# Shaping an antibody Fv against a cold shock domain protein

The target is a cold shock domain-containing protein from an Actinomycetes bacterium: MKGVMLWFDEAKDYGFILTEDEERLYVNRDGFVDGAPVGRCARLPVRLMVAERDGRRMATEVSLVSEEPHGRARRRSTAIRASWR

The starting antibody Fv: VH: DVQLQESGPSLVKPSQTLSLTCSVTGDSIEGKLWSWIRKFPGNRLEYMGYVFFKGIIHYNPSLKSRISITRDTSKNQYYLDLNSVTTEDTATYYCANQQRFYWGQGTLVTVSA VL: DIVLTQSPATLSVTPGNSVSLSCRASQSINNLLHWYQQKSHESPRLLIKAASTLASGIPSRFSGSGSGTDFTLSINSVETEDFGMYFCQQEDGPLLTFGGGTKLEIK

Folding the sequences together gives this model.
Amino acid sequence: MKGVMLWFDEAKDYGFILTEDEERLYVNRDGFVDGAPVGRCARLPVRLMVAERDGRRMATEVSLVSEEPHGRARRRSTAIRASWR
Amino acid sequence: DVQLQESGPSLVKPSQTLSLTCSVTGDSIEGKLWSWIRKFPGNRLEYMGYVFFKGIIHYNPSLKSRISITRDTSKNQYYLDLNSVTTEDTATYYCANQQRFYWGQGTLVTVSA
Amino acid sequence: DIVLTQSPATLSVTPGNSVSLSCRASQSINNLLHWYQQKSHESPRLLIKAASTLASGIPSRFSGSGSGTDFTLSINSVETEDFGMYFCQQEDGPLLTFGGGTKLEIK
């Protein structure tokens, strides 16, 4: 499933993703495969899976998607490097 | 379809606590994001905050910790408490589902001596 | 806080004419801006989502444009049921904010 980050609160360890189905879907730090985004993350494209835990829908296996056509240039320090492919 | 209905007193005296209930039908409030928004007499809308699962909250800083948003999943309701009200808190109060934005019909609360 | 400034505050129009309503953000919000209509004694109604996408059931005479900081709601050939309040609202962050509104009234 595809979506875009709306925001992530690093101190409170949660945020929301706007999914391609126009749902605002909860995500916590453990939902990201390579760590949560640092700083302003609005509109960062992501891939994700939807999980249901204790009757709650949430994003899991969230990875940031590179929009660069021919490179895997890092856009940020260590938080999103390496494994989003 | 999801429906939201606000309920509570229409008149509150200054310095008291304004307490409202939002009753939700057609969906469970569990695991979803529920907000309060108010419209002042001059048509200005103000986002007040939300409650989410496990009591996760976010409040508008302008409300200076006067606000509390809570929920009761067994009643499928969520609540607004606004402490120490003044006449400037006179507004129409709306509850809303913030994930797909369904609004209640609104309830007018007047703060007057 | 992200401040949304709507202009004009009041817009008088004869039915059949076209109008444009402005919303300006104090910082870039990309396309995370929505437009609502609110008629007397009603809840707000979503018109345009994500700056330019027409919401379900909304007549095609409504359209939205803009990104970043400058946004416009256009109403082509205003009808009598279109009179009321129009609000923009941003969703770039956990603190949602609304514009001050534009009142669309009959001239």

The site lies mostly on the target's strands. It includes aromatic side chains (Trp7, Tyr14, Phe16, Tyr26), an acidic stretch from Glu20 to Glu23, and basic residues such as Arg24, Arg40, Arg43 and Arg56. Binder residues are labelled VH or VL, and unlabelled residues belong to the target. Numbering runs sequentially along each chain.

Every structure and effect described here is computed by modelling the complex, and none is measured.

## The heavy-chain loops and CDR-L1

Step 1 pairs VH H58Y with VL L32I. VH His58 has no stable target contact, while VL Leu32 rests against Leu6, Ala42 and Arg43. Do these mutations strengthen the binder's hold?

Prediction: Yes, greatly, and both are carried forward. VL Ile32 keeps Leu6 and Arg43, leaving Ala42 to VL Asn30, and VH Tyr58 makes no lasting contact. VH Gln99 trades a hydrogen bond to the Arg24 backbone for one to Glu23, and VH Phe101 reaches Glu22. The interface may settle differently, but these small shifts do not clearly explain so large a gain.

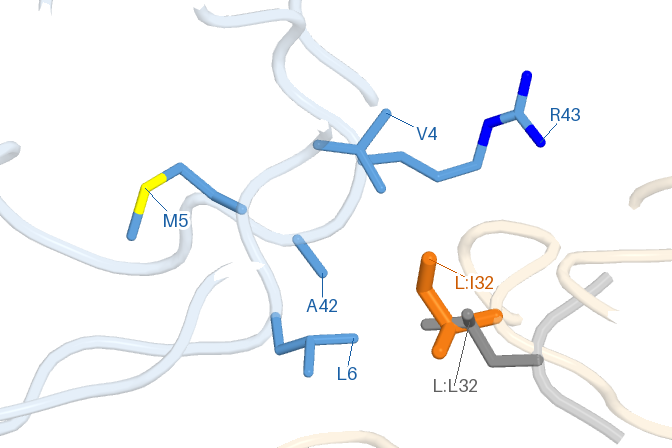
VL L32I near Leu6, Ala42 and Arg43, with the old side chain gray, the new one orange and target residues blue. Each close-up shows one of several predicted models, with close polar atoms joined by dashes; a bond that most other predictions lack is treated as absent in the text.

Step 2 tries VH E30W and VH R100K. VH Glu30 forms a salt bridge with Arg56, and VH Arg100 forms one with Glu23 while lying near the like-charged Arg57. For someone choosing what to order, does this variant bind better or worse than the best design so far?

Prediction: Far worse, so it is set aside. VH Trp30 touches Gly55 and hydrogen-bonds to the Asp54 backbone, while VH Lys100 still meets Glu23. Both salt bridges are gone, and either loss could account for the drop.

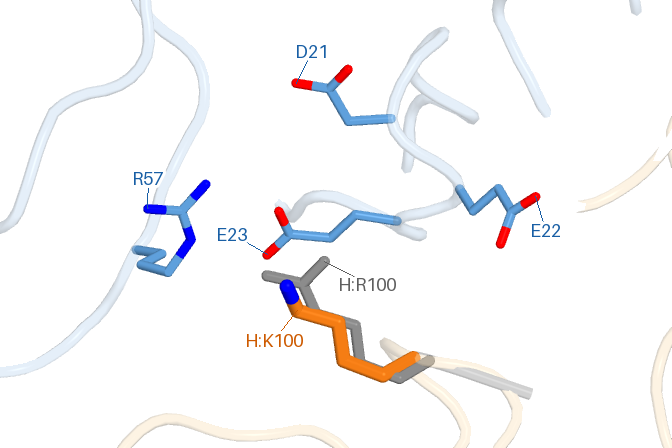
VH R100K beside Asp21, Glu22, Glu23 and Arg57.

Step 3 combines VH Y50V with VH R100K. VH Tyr50 hydrogen-bonds to Tyr14, and VH Arg100 pairs with Glu23. Would binding be better or worse afterward?

Prediction: Much worse, and neither mutation stays. VH Val50 loses Tyr14, and VH Lys100 only grazes Glu22 and Glu23. Lysine keeps the charge but lacks arginine's broad hydrogen-bonding group, which may matter here, although valine's missing ring and hydroxyl could also contribute.

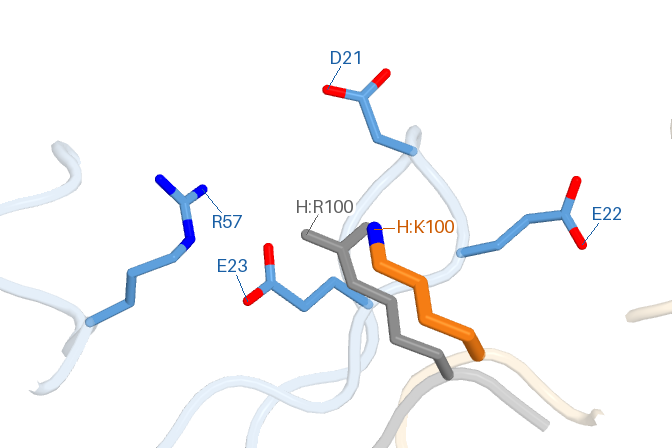
VH R100K with Glu22, Glu23 and nearby Asp21 and Arg57.

Step 4 makes VH Y50I and VH F101D. VH Tyr50 bonds to Tyr14, while VH Phe101 lies against Leu18, Glu22 and Arg24. Does the pair improve complementarity?

Prediction: No, binding worsens sharply, and the pair is dropped. The variant has no reliable modelled placement, so its contacts are unknown. Putting a carboxylate beside Leu18 and Glu22 is plausibly costly, as is removing the hydroxyl that reaches Tyr14.

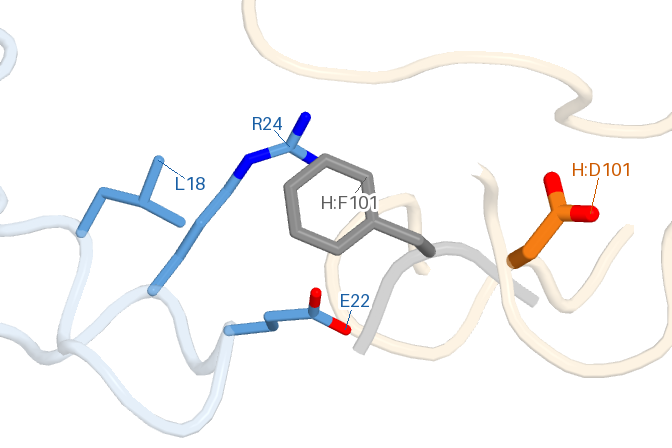
VH F101D among Leu18, Glu22 and Arg24.

## CDR-L3 and the surrounding loops

Step 5 introduces VL A55R and VL P94Y. VL Ala55 brushes Glu22, and VL Pro94 sits against Trp7. Would this variant bind any differently from the best design so far?

Prediction: Yes, far more weakly, so it is not kept. No dependable arrangement of the complex emerges. Proline restrains a loop and fits well against aromatic rings, so its loss may matter, but the added arginine cannot be ruled out.

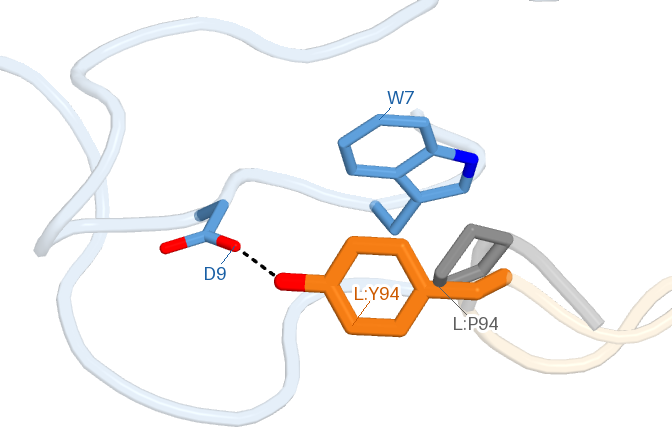
VL P94Y beside Trp7 and Asp9.

Step 6 joins the reversion VL I32L to VL D92H. VL Ile32 contacts Leu6 and Arg43, and VL Asp92 forms a salt bridge with Arg40. Does this tighten the binder's grip?

Prediction: No, binding becomes much weaker, and both mutations are discarded. The binder cannot be placed with confidence. Since the starting design accommodates VL Leu32, removing the negative charge opposite Arg40 is a reasonable suspect, though the reversion may also undo some of the earlier gain.

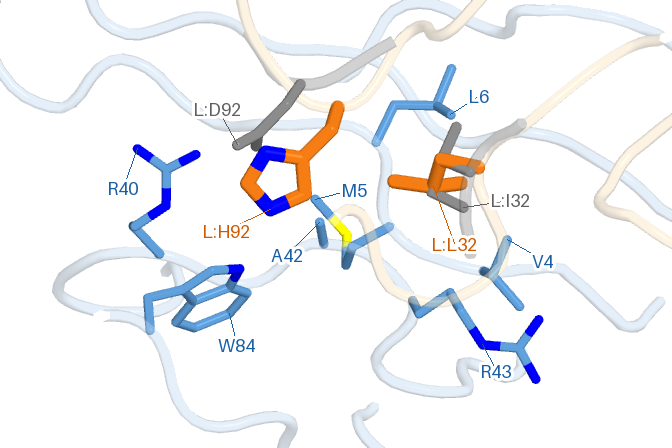
VL I32L and VL D92H near Leu6, Arg40, Ala42 and Arg43, with the variant laid onto the earlier design's pose.

Step 7 tests VH L33D and VH F101Y. VH Leu33 leans on Phe16, and VH Phe101 touches Leu18, Glu22 and Arg24. As a candidate to order, is this a better or worse binder than the best design so far?

Prediction: Worse, so it goes no further. VH Asp33 keeps Phe16 and gains a salt bridge to Arg56, but VH Tyr101 retains only Arg24. Hydrogen bonds from VH Tyr50 to Tyr14 and from the VH Gln98 backbone to Arg24 disappear. The new charge pair apparently cannot offset these losses.

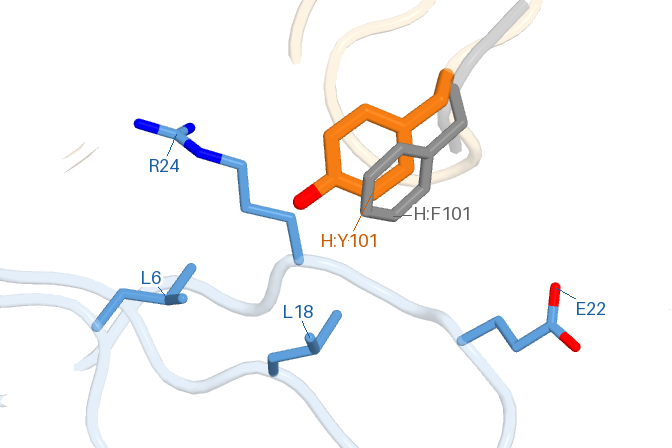
VH F101Y with Leu6, Leu18, Glu22 and Arg24.

Step 8 brings VH I56V and VL G93R. VH Ile56 rests on Tyr14, and VL Gly93 just reaches Trp7. Would the binder do better or worse with them?

Prediction: Far worse, and the design stays as it is. The modelled complex is too uncertain to show contacts. Arginine in place of glycine might strain the loop or repel Arg40, while the smaller valine may cover less of Tyr14.

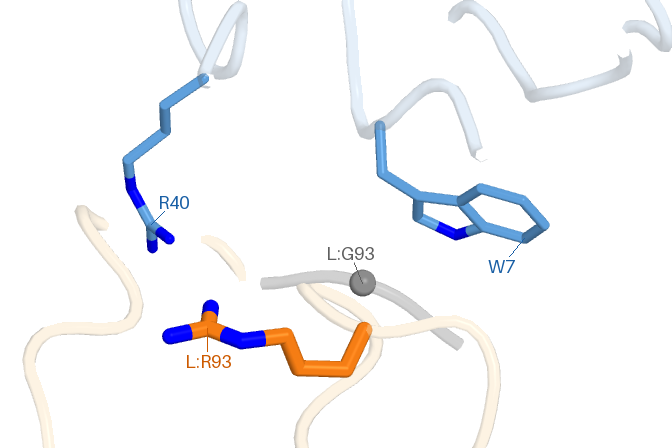
VL G93R near Trp7 and Arg40.

## CDR-H2 and the aromatic patch

Step 9 makes VH F52Y and VH G55E. VH Phe52 lies against Phe16 and Tyr26, while VH Gly55 has no regular partner. Do the mutations improve the fit at the interface?

Prediction: Yes, binding improves, and both join the best design so far. VH Tyr52 keeps both aromatic contacts and adds a hydrogen bond to the Arg57 backbone. VH Glu55 makes no stable contact. The new hydroxyl is the likelier contributor, although it is not tested alone and other contacts shift, with VH Tyr50 reaching Trp7 and VH Phe101 leaving Leu18.

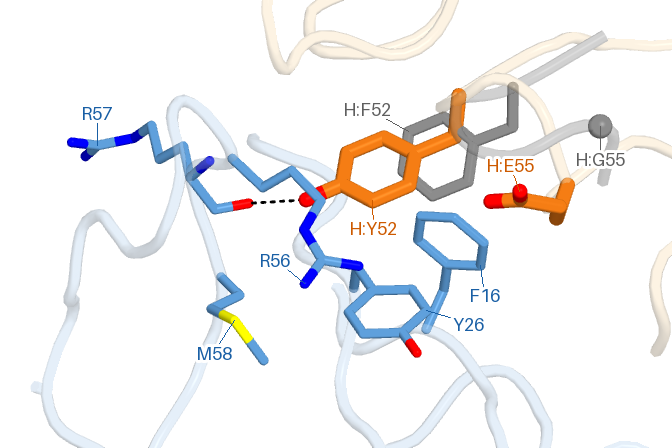
VH F52Y and VH G55E with Phe16, Tyr26, Arg56 and Arg57.

Step 10 pairs VH Y52R with VL P94V. VH Tyr52 engages Phe16, Tyr26 and the Arg57 backbone, and VL Pro94 meets Trp7. Would binding differ from that of the best design so far?

Prediction: Yes, it is much weaker, and neither is retained. No trustworthy pose is found. Arginine would replace an aromatic ring with positive charge near Arg56 and Arg57, a plausible mismatch. Losing the proline, as in step 5, may add to the cost.

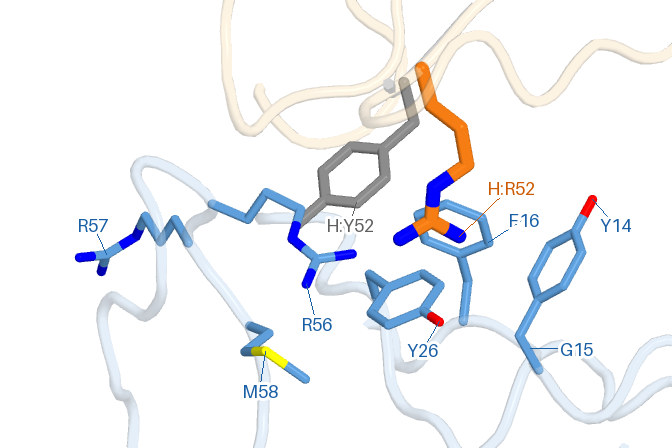
VH Y52R near Phe16, Tyr26, Arg56 and Arg57, with the variant laid onto the earlier design's pose.

Step 11 tries VH I56D and VH I57T. VH Ile56 now contacts Tyr14 and Tyr26, while VH Ile57 skims Tyr14. Does this pair strengthen the hold on the target?

Prediction: Yes, binding strengthens, and both are carried forward. VH Asp56 stays against Tyr14, hydrogen-bonds to it and forms a salt bridge with Lys12, which VH Thr57 only brushes. The VH Tyr52 hydrogen bond moves from the Arg57 backbone to Arg56. Pairing with the polar groups at the patch's edge probably helps, though the two mutations cannot be separated.

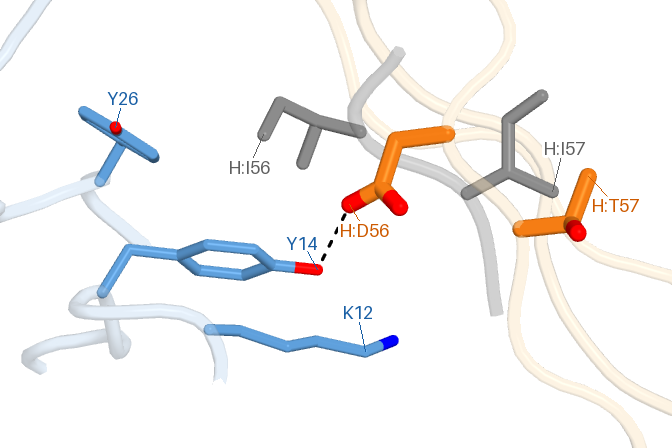
VH I56D and VH I57T beside Lys12, Tyr14 and Tyr26.

Step 12 combines VH G31N and VH D56L. VH Gly31 lightly touches Gly55 and Arg56, while VH Asp56 engages Lys12 and Tyr14. Before ordering it, should we expect better or worse binding than from the best design so far?

Prediction: Neither; it is about the same, so the step 11 design stays. VH Asn31 hydrogen-bonds to the Gly55 and Arg57 backbones and lies along Arg56 and Arg57. VH Leu56 covers Tyr14 and Tyr26 but gives up aspartate's polar bonds. Gains and losses may cancel.

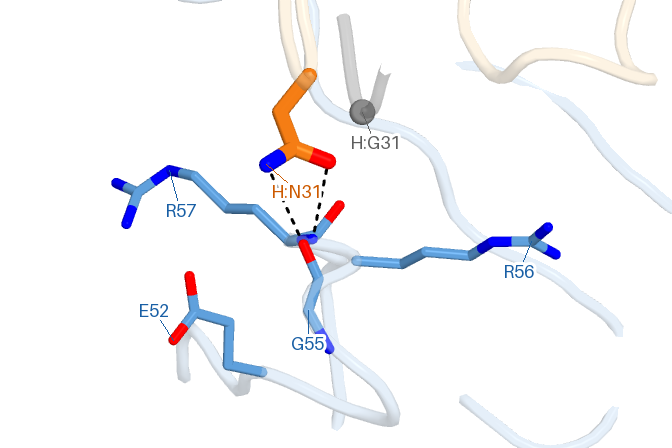
VH G31N near Gly55, Arg56 and Arg57.

Step 13 introduces VH Y52I and VL S28Y. VH Tyr52 contacts Phe16 and Tyr26 and hydrogen-bonds to Arg56, while the VL Ser28 backbone bonds to Arg40. Is binding better or worse after these mutations?

Prediction: Far worse, and both are dropped. VH Ile52 still touches both rings but has no bond to Arg56, and VL Tyr28 hardly reaches Arg40. Nonpolar contact alone may be a poor substitute for an aromatic ring at VH position 52, though the lost light-chain bond could also matter.

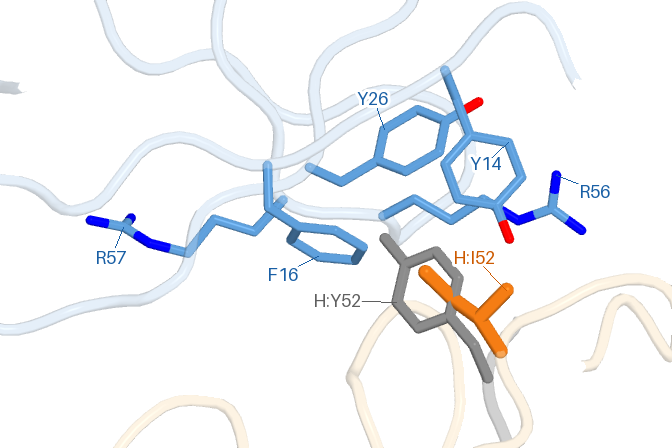
VH Y52I among Tyr14, Phe16, Tyr26 and Arg56.

## CDR-H3 and the CDR-H2 tyrosines

Step 14 makes VH R100A and VH F101L. VH Arg100 pairs with Glu23 and hydrogen-bonds to the Asp21 backbone, close to Arg57. VH Phe101 rests on Arg24. Do smaller side chains improve complementarity?

Prediction: No, binding worsens greatly, and they are not kept. VH Leu101 still meets Arg24, but VH Ala100 has no lasting contact, and VH Gln99 also lets go of Glu23. Losing these links to the acidic stretch probably outweighs any relief from repulsion by Arg57.

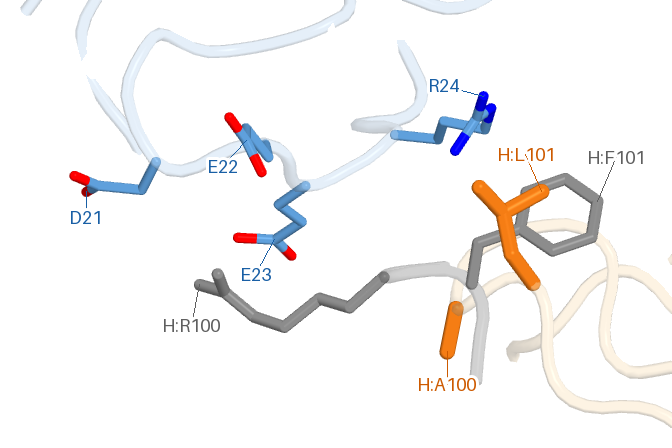
VH R100A and VH F101L beside Asp21, Glu22, Glu23 and Arg24.

Step 15 tests VH Y52D and VH R100W. VH Tyr52 meets Phe16, Tyr26 and Arg56, and VH Arg100 holds Asp21 and Glu23. Would the variant bind any differently from the best design so far?

Prediction: Yes, far more weakly, so it is set aside. The binder shifts, VH Asp52 bonds to Tyr14, and VH Asp56 loses both Lys12 and Tyr14. VH Trp100 finds no consistent partner. Two anchoring points seem to fail together.

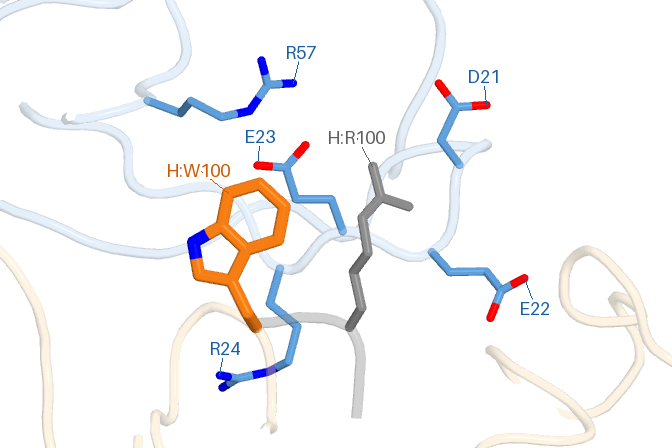
VH R100W near Asp21, Glu23, Arg24 and Arg57.

Step 16 pairs VH Y50I with VL I29D. VH Tyr50 hydrogen-bonds to Tyr14, and VL Ile29 grazes Arg40. Do these mutations strengthen the binder's hold?

Prediction: No, binding weakens, and neither stays. Neither new side chain makes a stable contact, so VL Asp29 gains no salt bridge to Arg40. VH Tyr52 loses its bond to Arg56, and VH Asp56 no longer nestles against Tyr14. VH Tyr50 may help position its neighbors, consistent with steps 3 and 4, although it is never changed alone.

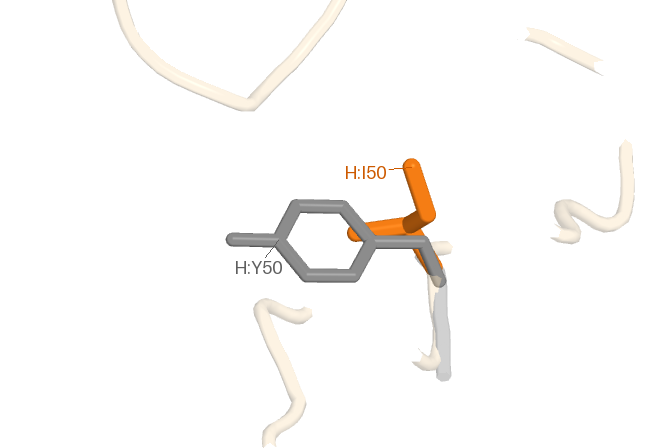
VH Y50I, with the old binder laid onto the new pose and no target residue close enough to draw.

## The whole interface

The best design overall comes from step 11 and carries VH F52Y, G55E, I56D, I57T and H58Y, plus VL L32I. It is predicted to bind far better than the start, with moderate confidence in the modelled interface.

Its sequence: VH: DVQLQESGPSLVKPSQTLSLTCSVTGDSIEGKLWSWIRKFPGNRLEYMGYVYFKEDTYYNPSLKSRISITRDTSKNQYYLDLNSVTTEDTATYYCANQQRFYWGQGTLVTVSA VL: DIVLTQSPATLSVTPGNSVSLSCRASQSINNILHWYQQKSHESPRLLIKAASTLASGIPSRFSGSGSGTDFTLSINSVETEDFGMYFCQQEDGPLLTFGGGTKLEIK

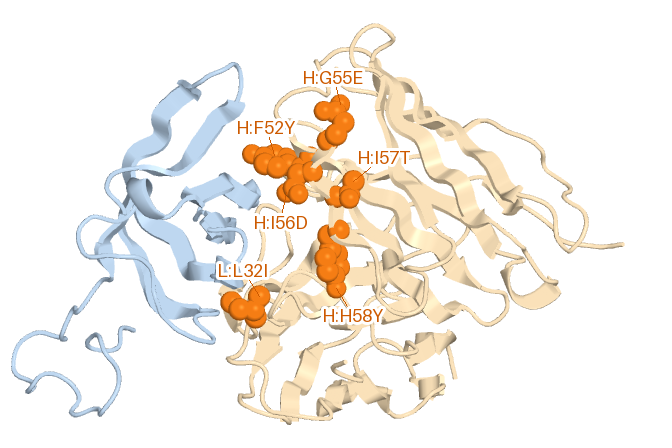
The final complex, with the target pale blue, the binder pale orange and side chains that differ from the start as orange spheres.

Because mutations come in pairs, preferences at single positions are inferences. At the aromatic patch, the predictions favor rings that can also hydrogen-bond: VH Tyr52 against Phe16, Tyr26 and Arg56, and VH Tyr50 reaching Tyr14. Nonpolar VH Leu33 and VL Pro94 cover Phe16 and Trp7, and VL Ile32 lies against Arg43. VH Asp56 suits Lys12 and Tyr14, although leucine there fares similarly when accompanied by VH Asn31.

Around the patch, they favor matched charges: VH Arg100 with Glu23, VL Asp92 with Arg40, and the unvaried VL Lys49 and VL Glu91 with Glu22 and Arg24. VH Gln99 and VH Phe101 add backbone hydrogen bonds and nonpolar contact at Arg24.

The predictions disfavor variants that remove the rings at VH positions 50 and 52, or that replace VH Phe101, VL Pro94 or VH Arg100, the last even with lysine. They favor adding polar partners at the edge of the aromatic patch while keeping its ring contacts and the surrounding salt bridges intact.